# Side-chain changes in a minibinder against a DUF4019 protein

A lone tryptophan sits on a helix in the binding site of the target, a DUF4019 domain-containing protein from Acidobacteriota. The site also spans strands and loops, and its designed partner is an 83-residue minibinder. All structures and outcomes here are computed predictions rather than measurements.

Target sequence: MPAGAQTVLDASIEDIDAGRYEKLYQEAADEWRQSATLEQSETTLRTLHEKLGSVRVRDFETAREEQTSTAPIPGHSLIVIYQTSFERGRGMETFTLVEHGGRWYLARYFVSSTALK

Starting binder: SKLIIYVDPIFSFPLTPAELKEILSNAVLFYKYIFKLDDDVEFELESIEQDSDDVFTFKYSNNITVKIYKEENGLEIEIDDEN

Co-folded model of the target and the binder:
Amino acid sequence: MPAGAQTVLDASIEDIDAGRYEKLYQEAADEWRQSATLEQSETTLRTLHEKLGSVRVRDFETAREEQTSTAPIPGHSLIVIYQTSFERGRGMETFTLVEHGGRWYLARYFVSSTALK
Amino acid sequence: SKLIIYVDPIFSFPLTPAELKEILSNAVLFYKYIFKLDDDVEFELESIEQDSDDVFTFKYSNNITVKIYKEENGLEIEIDDEN
């Protein structure tokens, strides 16, 4: 994984784990801010934490590189997936990073879990 | 056996084909994780059906069916393994 992408991924993980959702949002890719408001993003992330609890273990699963010309995230992307144990259940976290102008940004984050009902 | 997964969306609605493909890939990986299958086990997608504006059904060669339900605050994914 490119060093710049690893740095952004690590910072994003720290912000999510610390509940720094506005910082995460303001540093995210334009694609994220075009698809959701700060309020929507904070509500979603806060609800995730309320339902799942804190992360106990985050185990890297896979990463794949993509190049696309179409929406919603055109360009050079990395999709990184973790198998994550939360206090209240197991899930998978998916991070999408996009490269713009030689810099990396978090463009999407979502969680899949049996505990999110 | 049946596995129900929920996905919180930071997605615009309606979902794009790219978003559906990503979500489907995630669901298959999660299924493998839960049932402790080898990473190299592959499921061949045999059919895709849009049952309604909000429901999609994906059938795989190994008798696994994945249904994706679009809901107000996210997605519900039902994986049914009939083996």

Each round modifies the baseline, the best design so far. Target residues are always identified as such; all others belong to the binder.

## Round 1: I5→N

Against this target, the I5→N variant is predicted to bind about as well as the baseline. I5, in the first strand, rests against target S112 and S113, which asparagine only grazes. That packing appears dispensable, but the change is not kept.

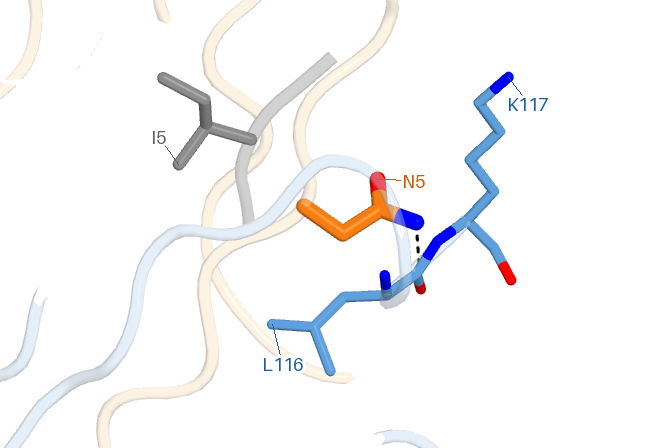
I5→N near target L116 and K117, with the old binder overlaid on the new pose (old side chain gray, new orange, target blue). The close-ups each come from a single predicted structure, whose polar contacts are dashed; a bond that most other predictions lack is treated as absent in the text.

## Round 2: I5→L, A18→S, E22→Y

This variant's predicted affinity probably stays level with the baseline. In the first helix, E22 trades its salt bridge to target R108 for tyrosine packing against target I79 and R108 and a hydrogen bond to target T96, plausibly an even exchange. L5 still meets target S113, and position 18 makes no lasting contact.

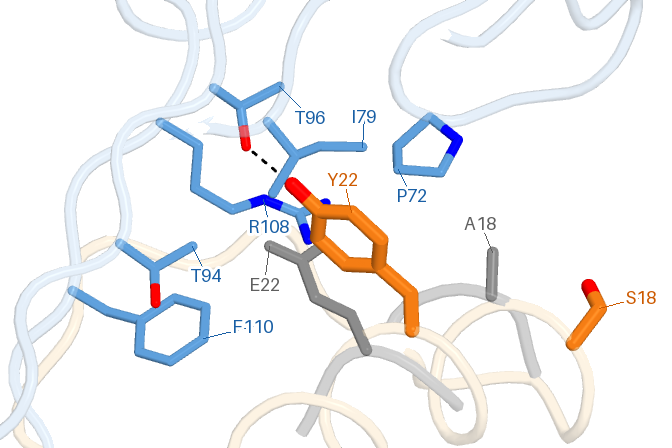
E22→Y and A18→S, with target I79, T96 and R108.

## Round 3: E22→W

Carrying E22→W, the binder is probably no different from the baseline in modelled strength. Tryptophan lies against target I79 and gives up the salt bridge to target R108, which suggests that position 22 need not be acidic.

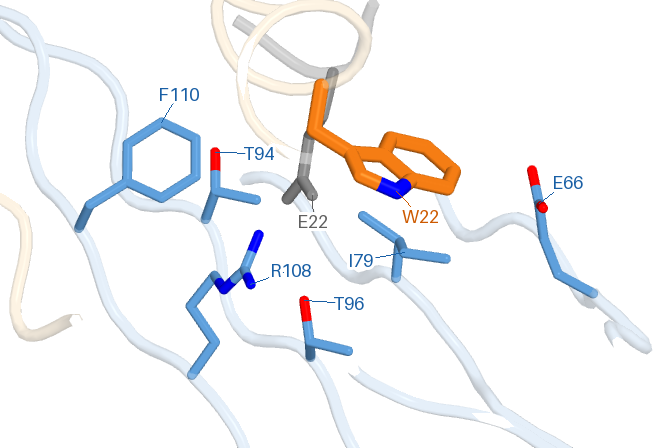
E22→W, with target I79, R108 and F110.

## Round 4: I10→P, F30→V, Y33→E

This variant is predicted to be about as good a binder as the baseline. Proline withdraws loop position 10 from target W32 and T44. On the helix, V30 retains only target M92, while E33 forms a salt bridge with target R90. The pose shifts, and gains may offset losses.

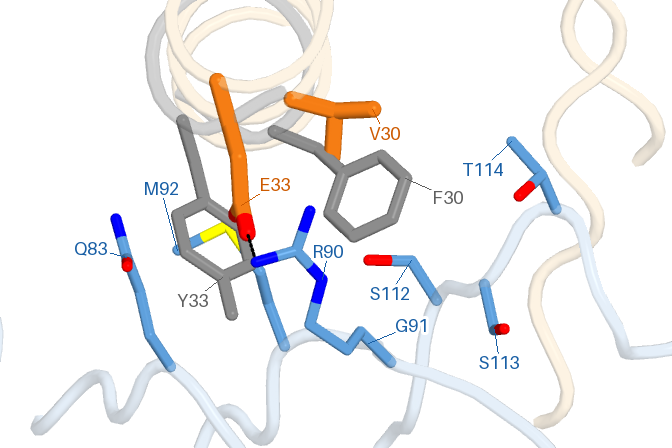
F30→V and Y33→E, with target Q83, R90 and M92.

## Round 5: F30→V

With F30→V alone, computed affinity probably sinks below the baseline. F30 covers target R90, G91, M92 and S113, and with valine no reliable pose emerges. The smaller side chain likely leaves this surface unfilled, a loss that the accompanying changes in round 4 may have masked.

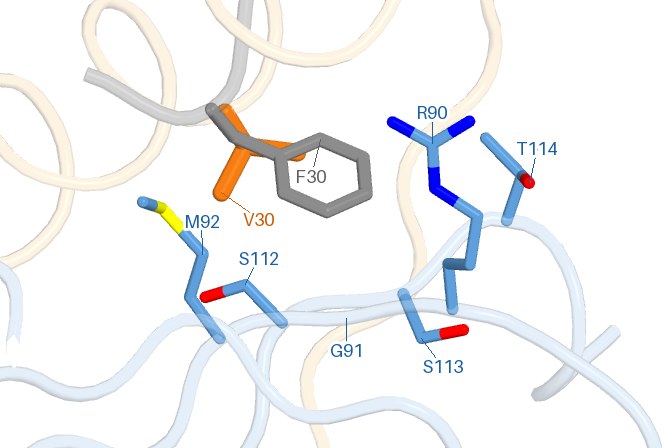
F30→V, with target R90, G91, M92 and S113.

## Round 6: I10→A, N26→E, I34→L

With these changes, the binder is expected to be weaker than the baseline. I10 had packed against target W32 and T44, helix residue N26 had hydrogen-bonded to target T94 and S112, and I34 had skimmed target R90. The new pose is too uncertain to show which change matters.

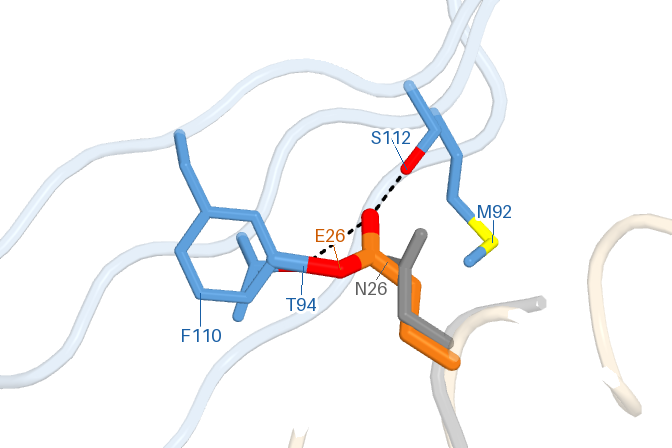
N26→E, with target T94, F110 and S112.

## Round 7: E19→I

The E19→I variant is predicted to bind the target about as well as the baseline. This helix position keeps target P72 but loses its salt bridge to target R108. New packing between F11 and target W32 may compensate.

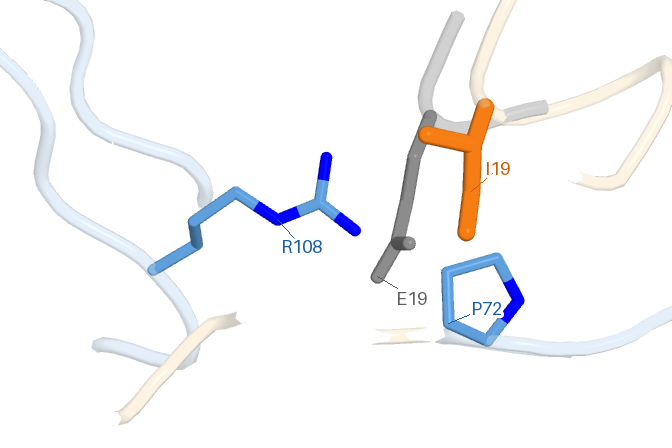
E19→I, with target P72 and R108.

## Round 8: Y6→E, P9→T, E22→Q

Modelled affinity probably remains level with the baseline. E6 preserves the backbone hydrogen bond to target S113, which needs no particular side chain. T9 only brushes the target, and Q22 replaces the salt bridge to target R108 with a hydrogen bond to target R64.

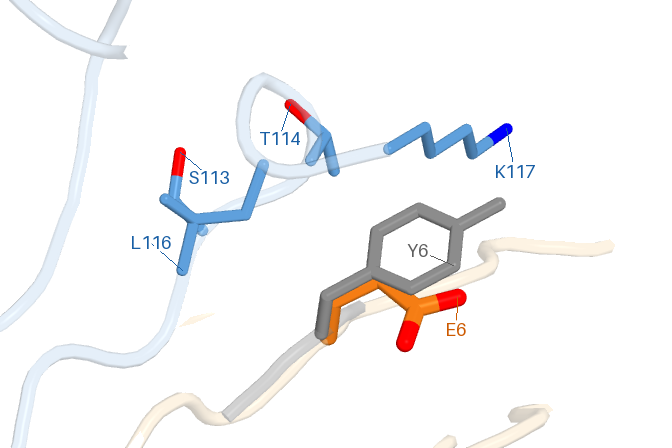
Y6→E, with target S113, L116 and K117.

## Round 9: F30→N

Carrying F30→N, the binder is predicted to be far weaker than the baseline, which is still the starting design. No dependable pose is found. A small polar amide presumably replaces the ring against target M92 even less well than valine does.

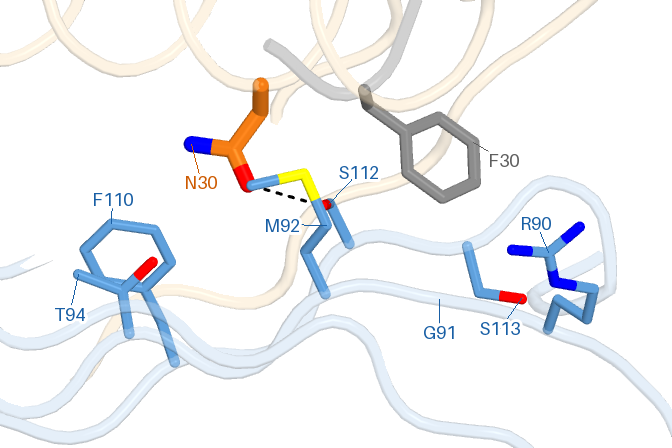
F30→N, with target R90, G91 and M92.

## Round 10: D8→L

The D8→L variant is predicted to be a far better binder and becomes the baseline. D8, in the first strand, had contacted target L48. Leucine instead nestles against target W32, T44 and L45, and its backbone hydrogen-bonds to that of target Y109.

The pose shifts, with Y6 releasing its backbone bond to target S113 and settling against target L48. This largely nonpolar patch likely suits leucine because burying it avoids the cost of stripping water from a charge.

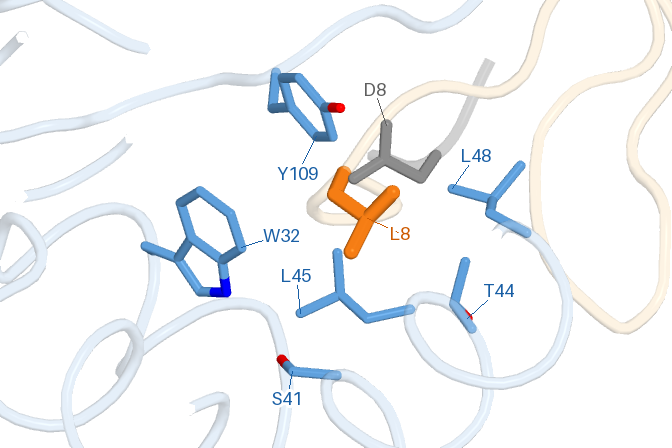
D8→L, with the old binder overlaid on the new pose, near target W32, T44, L45 and Y109.

## Round 11: F13→W, A18→S, Y33→E

Predicted affinity probably rises far above the baseline, and all three changes are carried forward. Y33 had lain against target Q83 and G91; glutamate hydrogen-bonds to target Q83 and contacts target M92, despite the nearby negative charge of target E61. Loop residue W13 has no stable target contact, and S18 only skims target T70, A71 and P72.

Elsewhere, Y6 gains a hydrogen bond to target K51, and I4 a backbone hydrogen bond to target S112. No single change can be credited.

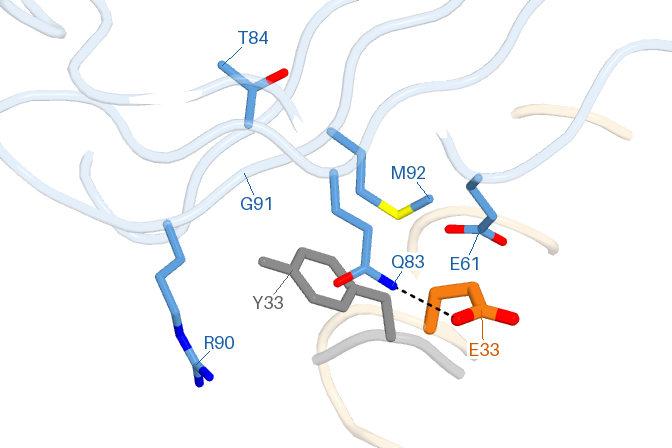
Y33→E, with target E61, Q83 and M92.

## Round 12: V7→T, I10→P, S12→G

With these changes, the binder is expected to be far weaker than the new baseline. V7 packs against target R108 and F110, whereas the more polar threonine keeps only the latter. Positions 10 and 12 make little or no contact, but proline and glycine may reshape their loop: the pose shifts and P9 loses its backbone hydrogen bond to target R108.

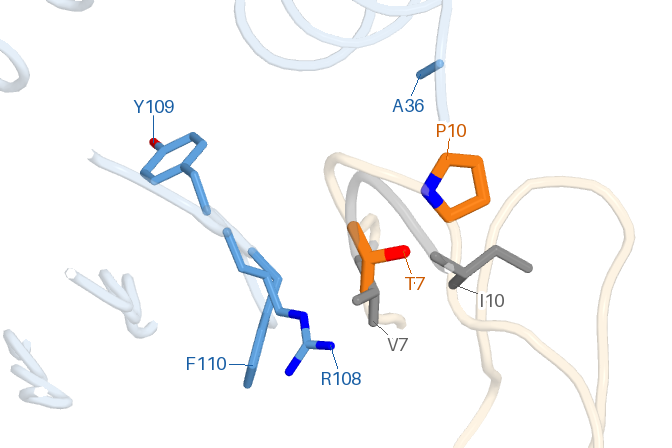
V7→T and I10→P, with target A36, R108 and F110.

## Round 13: F30→V

In this background, the F30→V variant is predicted to bind far worse than the baseline. F30 now spans target M92, E93, T94, F110, V111 and S112, while valine reaches only target M92. The ring's breadth appears important, and having E33 does not make up for its loss.

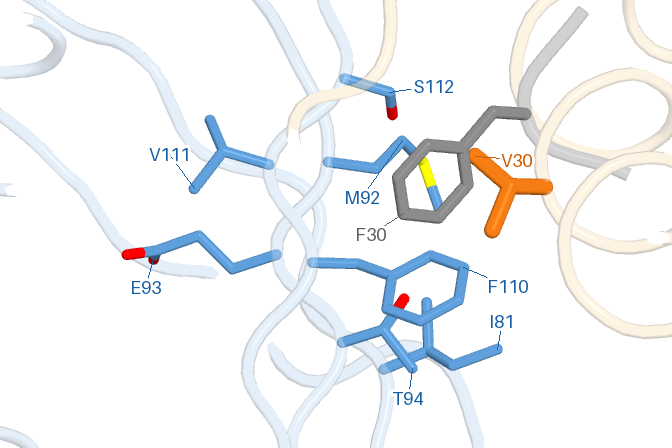
F30→V, with target M92, T94, F110 and S112.

## Round 14: I10→P, E19→L, N26→S

Computed affinity probably falls far below the baseline. L19 cannot form the salt bridge to target R108, S26 hydrogen-bonds to target S112 in place of target T94, and P10 meets target A36. The pose shifts, and either lost polar interaction could contribute.

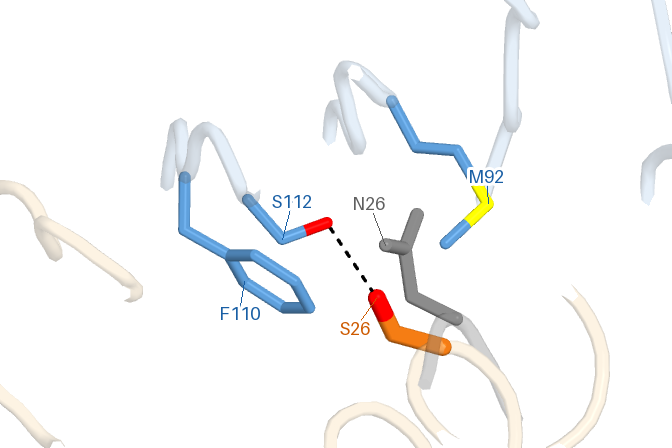
N26→S, with the old binder overlaid on the new pose, near target M92, F110 and S112.

## Round 15: V7→I, E72→K, N73→Y

Carrying these changes, the binder is modelled as far weaker than the baseline. I7 keeps valine's partners. Loop positions 72 and 73 both leave target Q40, with Y73 moving to target T43 and T44, and Y6 loses its bond to target K51. The contacts do not clearly explain so large a drop.

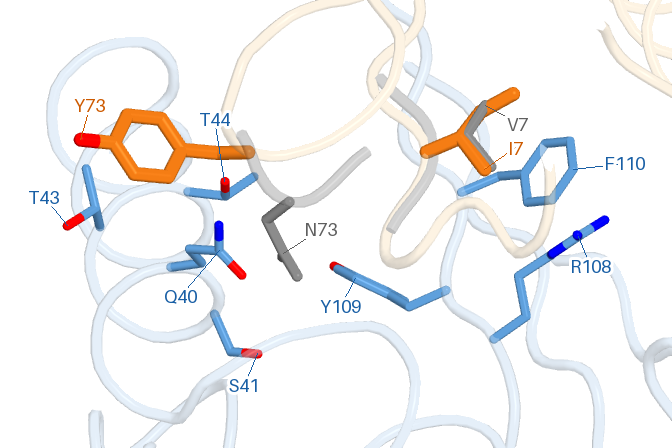
N73→Y and V7→I, with target Q40, T43, T44 and F110.

## Round 16: L8→D, E19→L, I34→V

This variant is predicted to be a far worse binder than the baseline. It adopts a different pose, in which D8 abandons the patch around target W32 for a salt bridge with target K51. L19 loses the bridge to target R108, and V34 retreats from target G91 and M92. Undoing round 10 is likely part of the cost.

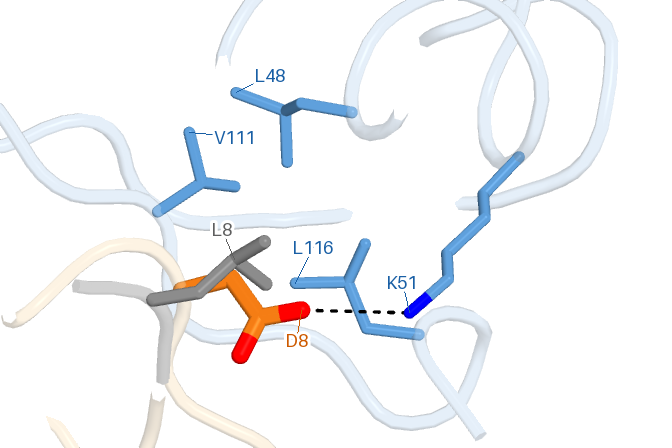
L8→D, with the old binder overlaid on the new pose, near target K51, V111 and L116.

## Round 17: I4→V, I23→V, E33→F

Predicted affinity probably drops far below the baseline. The shorter V4 keeps target L116 but loses target K117, while V23, on the helix, still meets target F110. F33 lies against target Q83 and R90 but cannot supply glutamate's hydrogen bond. These losses may add up.

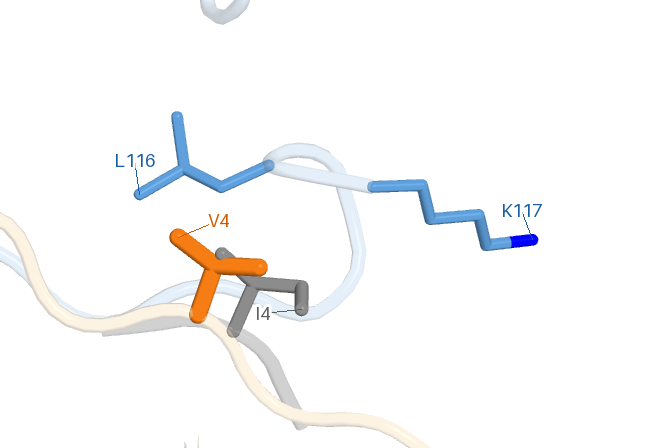
I4→V, with target L116 and K117.

## Round 18: L8→F, P9→Q, N73→Y

With these changes, the binder is expected to be far weaker than the baseline. F8 moves to target L48, K51 and L116, and its backbone pairs with target V111 instead of target Y109. Q9 loses proline's contacts with target W32 and S35, and Y73 exchanges target Q40 for target T43. Phenylalanine may be too bulky for leucine's place, although it is not tested alone.

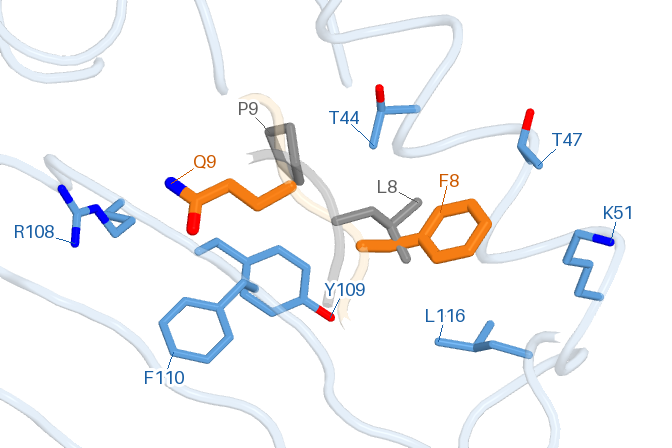
L8→F and P9→Q, with the old binder overlaid on the new pose, near target K51, R108 and Y109.

## Round 19: E19→L

The E19→L variant is predicted to bind the target far worse than the baseline. Leucine contacts target R108 and F110, but the salt bridge to target R108 and the packing against target P72 disappear, and the binder sits differently. Because isoleucine is tolerated in round 7, the charge may matter mainly in the later pose, or the two side-chain shapes may behave differently.

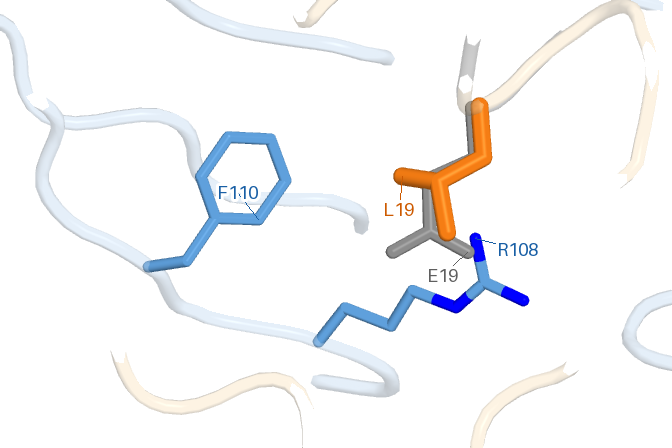
E19→L, with the old binder overlaid on the new pose, near target R108 and F110.

## The resulting design

The best design comes from round 11 and carries D8→L, F13→W, A18→S and Y33→E. It is predicted to bind far better than the start, with a confidently modelled interface.

Final binder: SKLIIYVLPIFSWPLTPSELKEILSNAVLFYKEIFKLDDDVEFELESIEQDSDDVFTFKYSNNITVKIYKEENGLEIEIDDEN

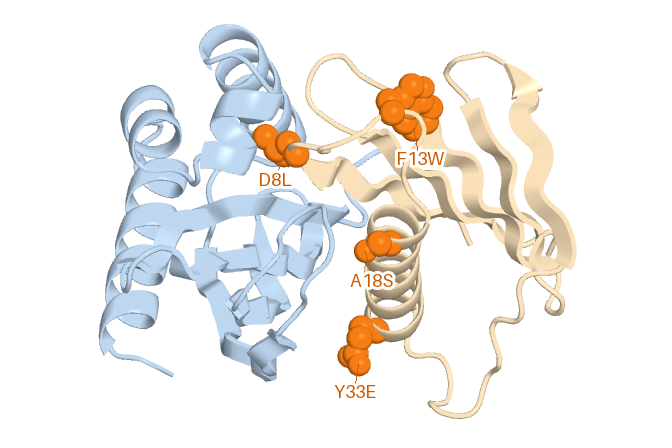
The final complex, with the target pale blue, the binder pale orange and side chains that differ from the start as orange spheres.

## What this target wants from a binder

The predictions favor a strand whose backbone pairs with target Y109 and V111, with leucine at position 8 against target W32, T44 and L45. On the helix, they favor a broad aromatic ring at position 30 across target M92 to T94 and F110 to S112, and, in the final pose, glutamate at position 19 beside target R108.

Support is less direct, coming from combined changes and modelled contacts, for V7, P9 and hydrogen-bonding side chains at positions 6, 26 and 33, which face target K51, T94 and Q83 respectively. Positions 5 and 22 tolerate substitution, at least in the starting design.

The predictions argue against aspartate at position 8, small or polar residues at position 30 and leucine at position 19. More tentatively, they also disfavor a bulky ring at position 8.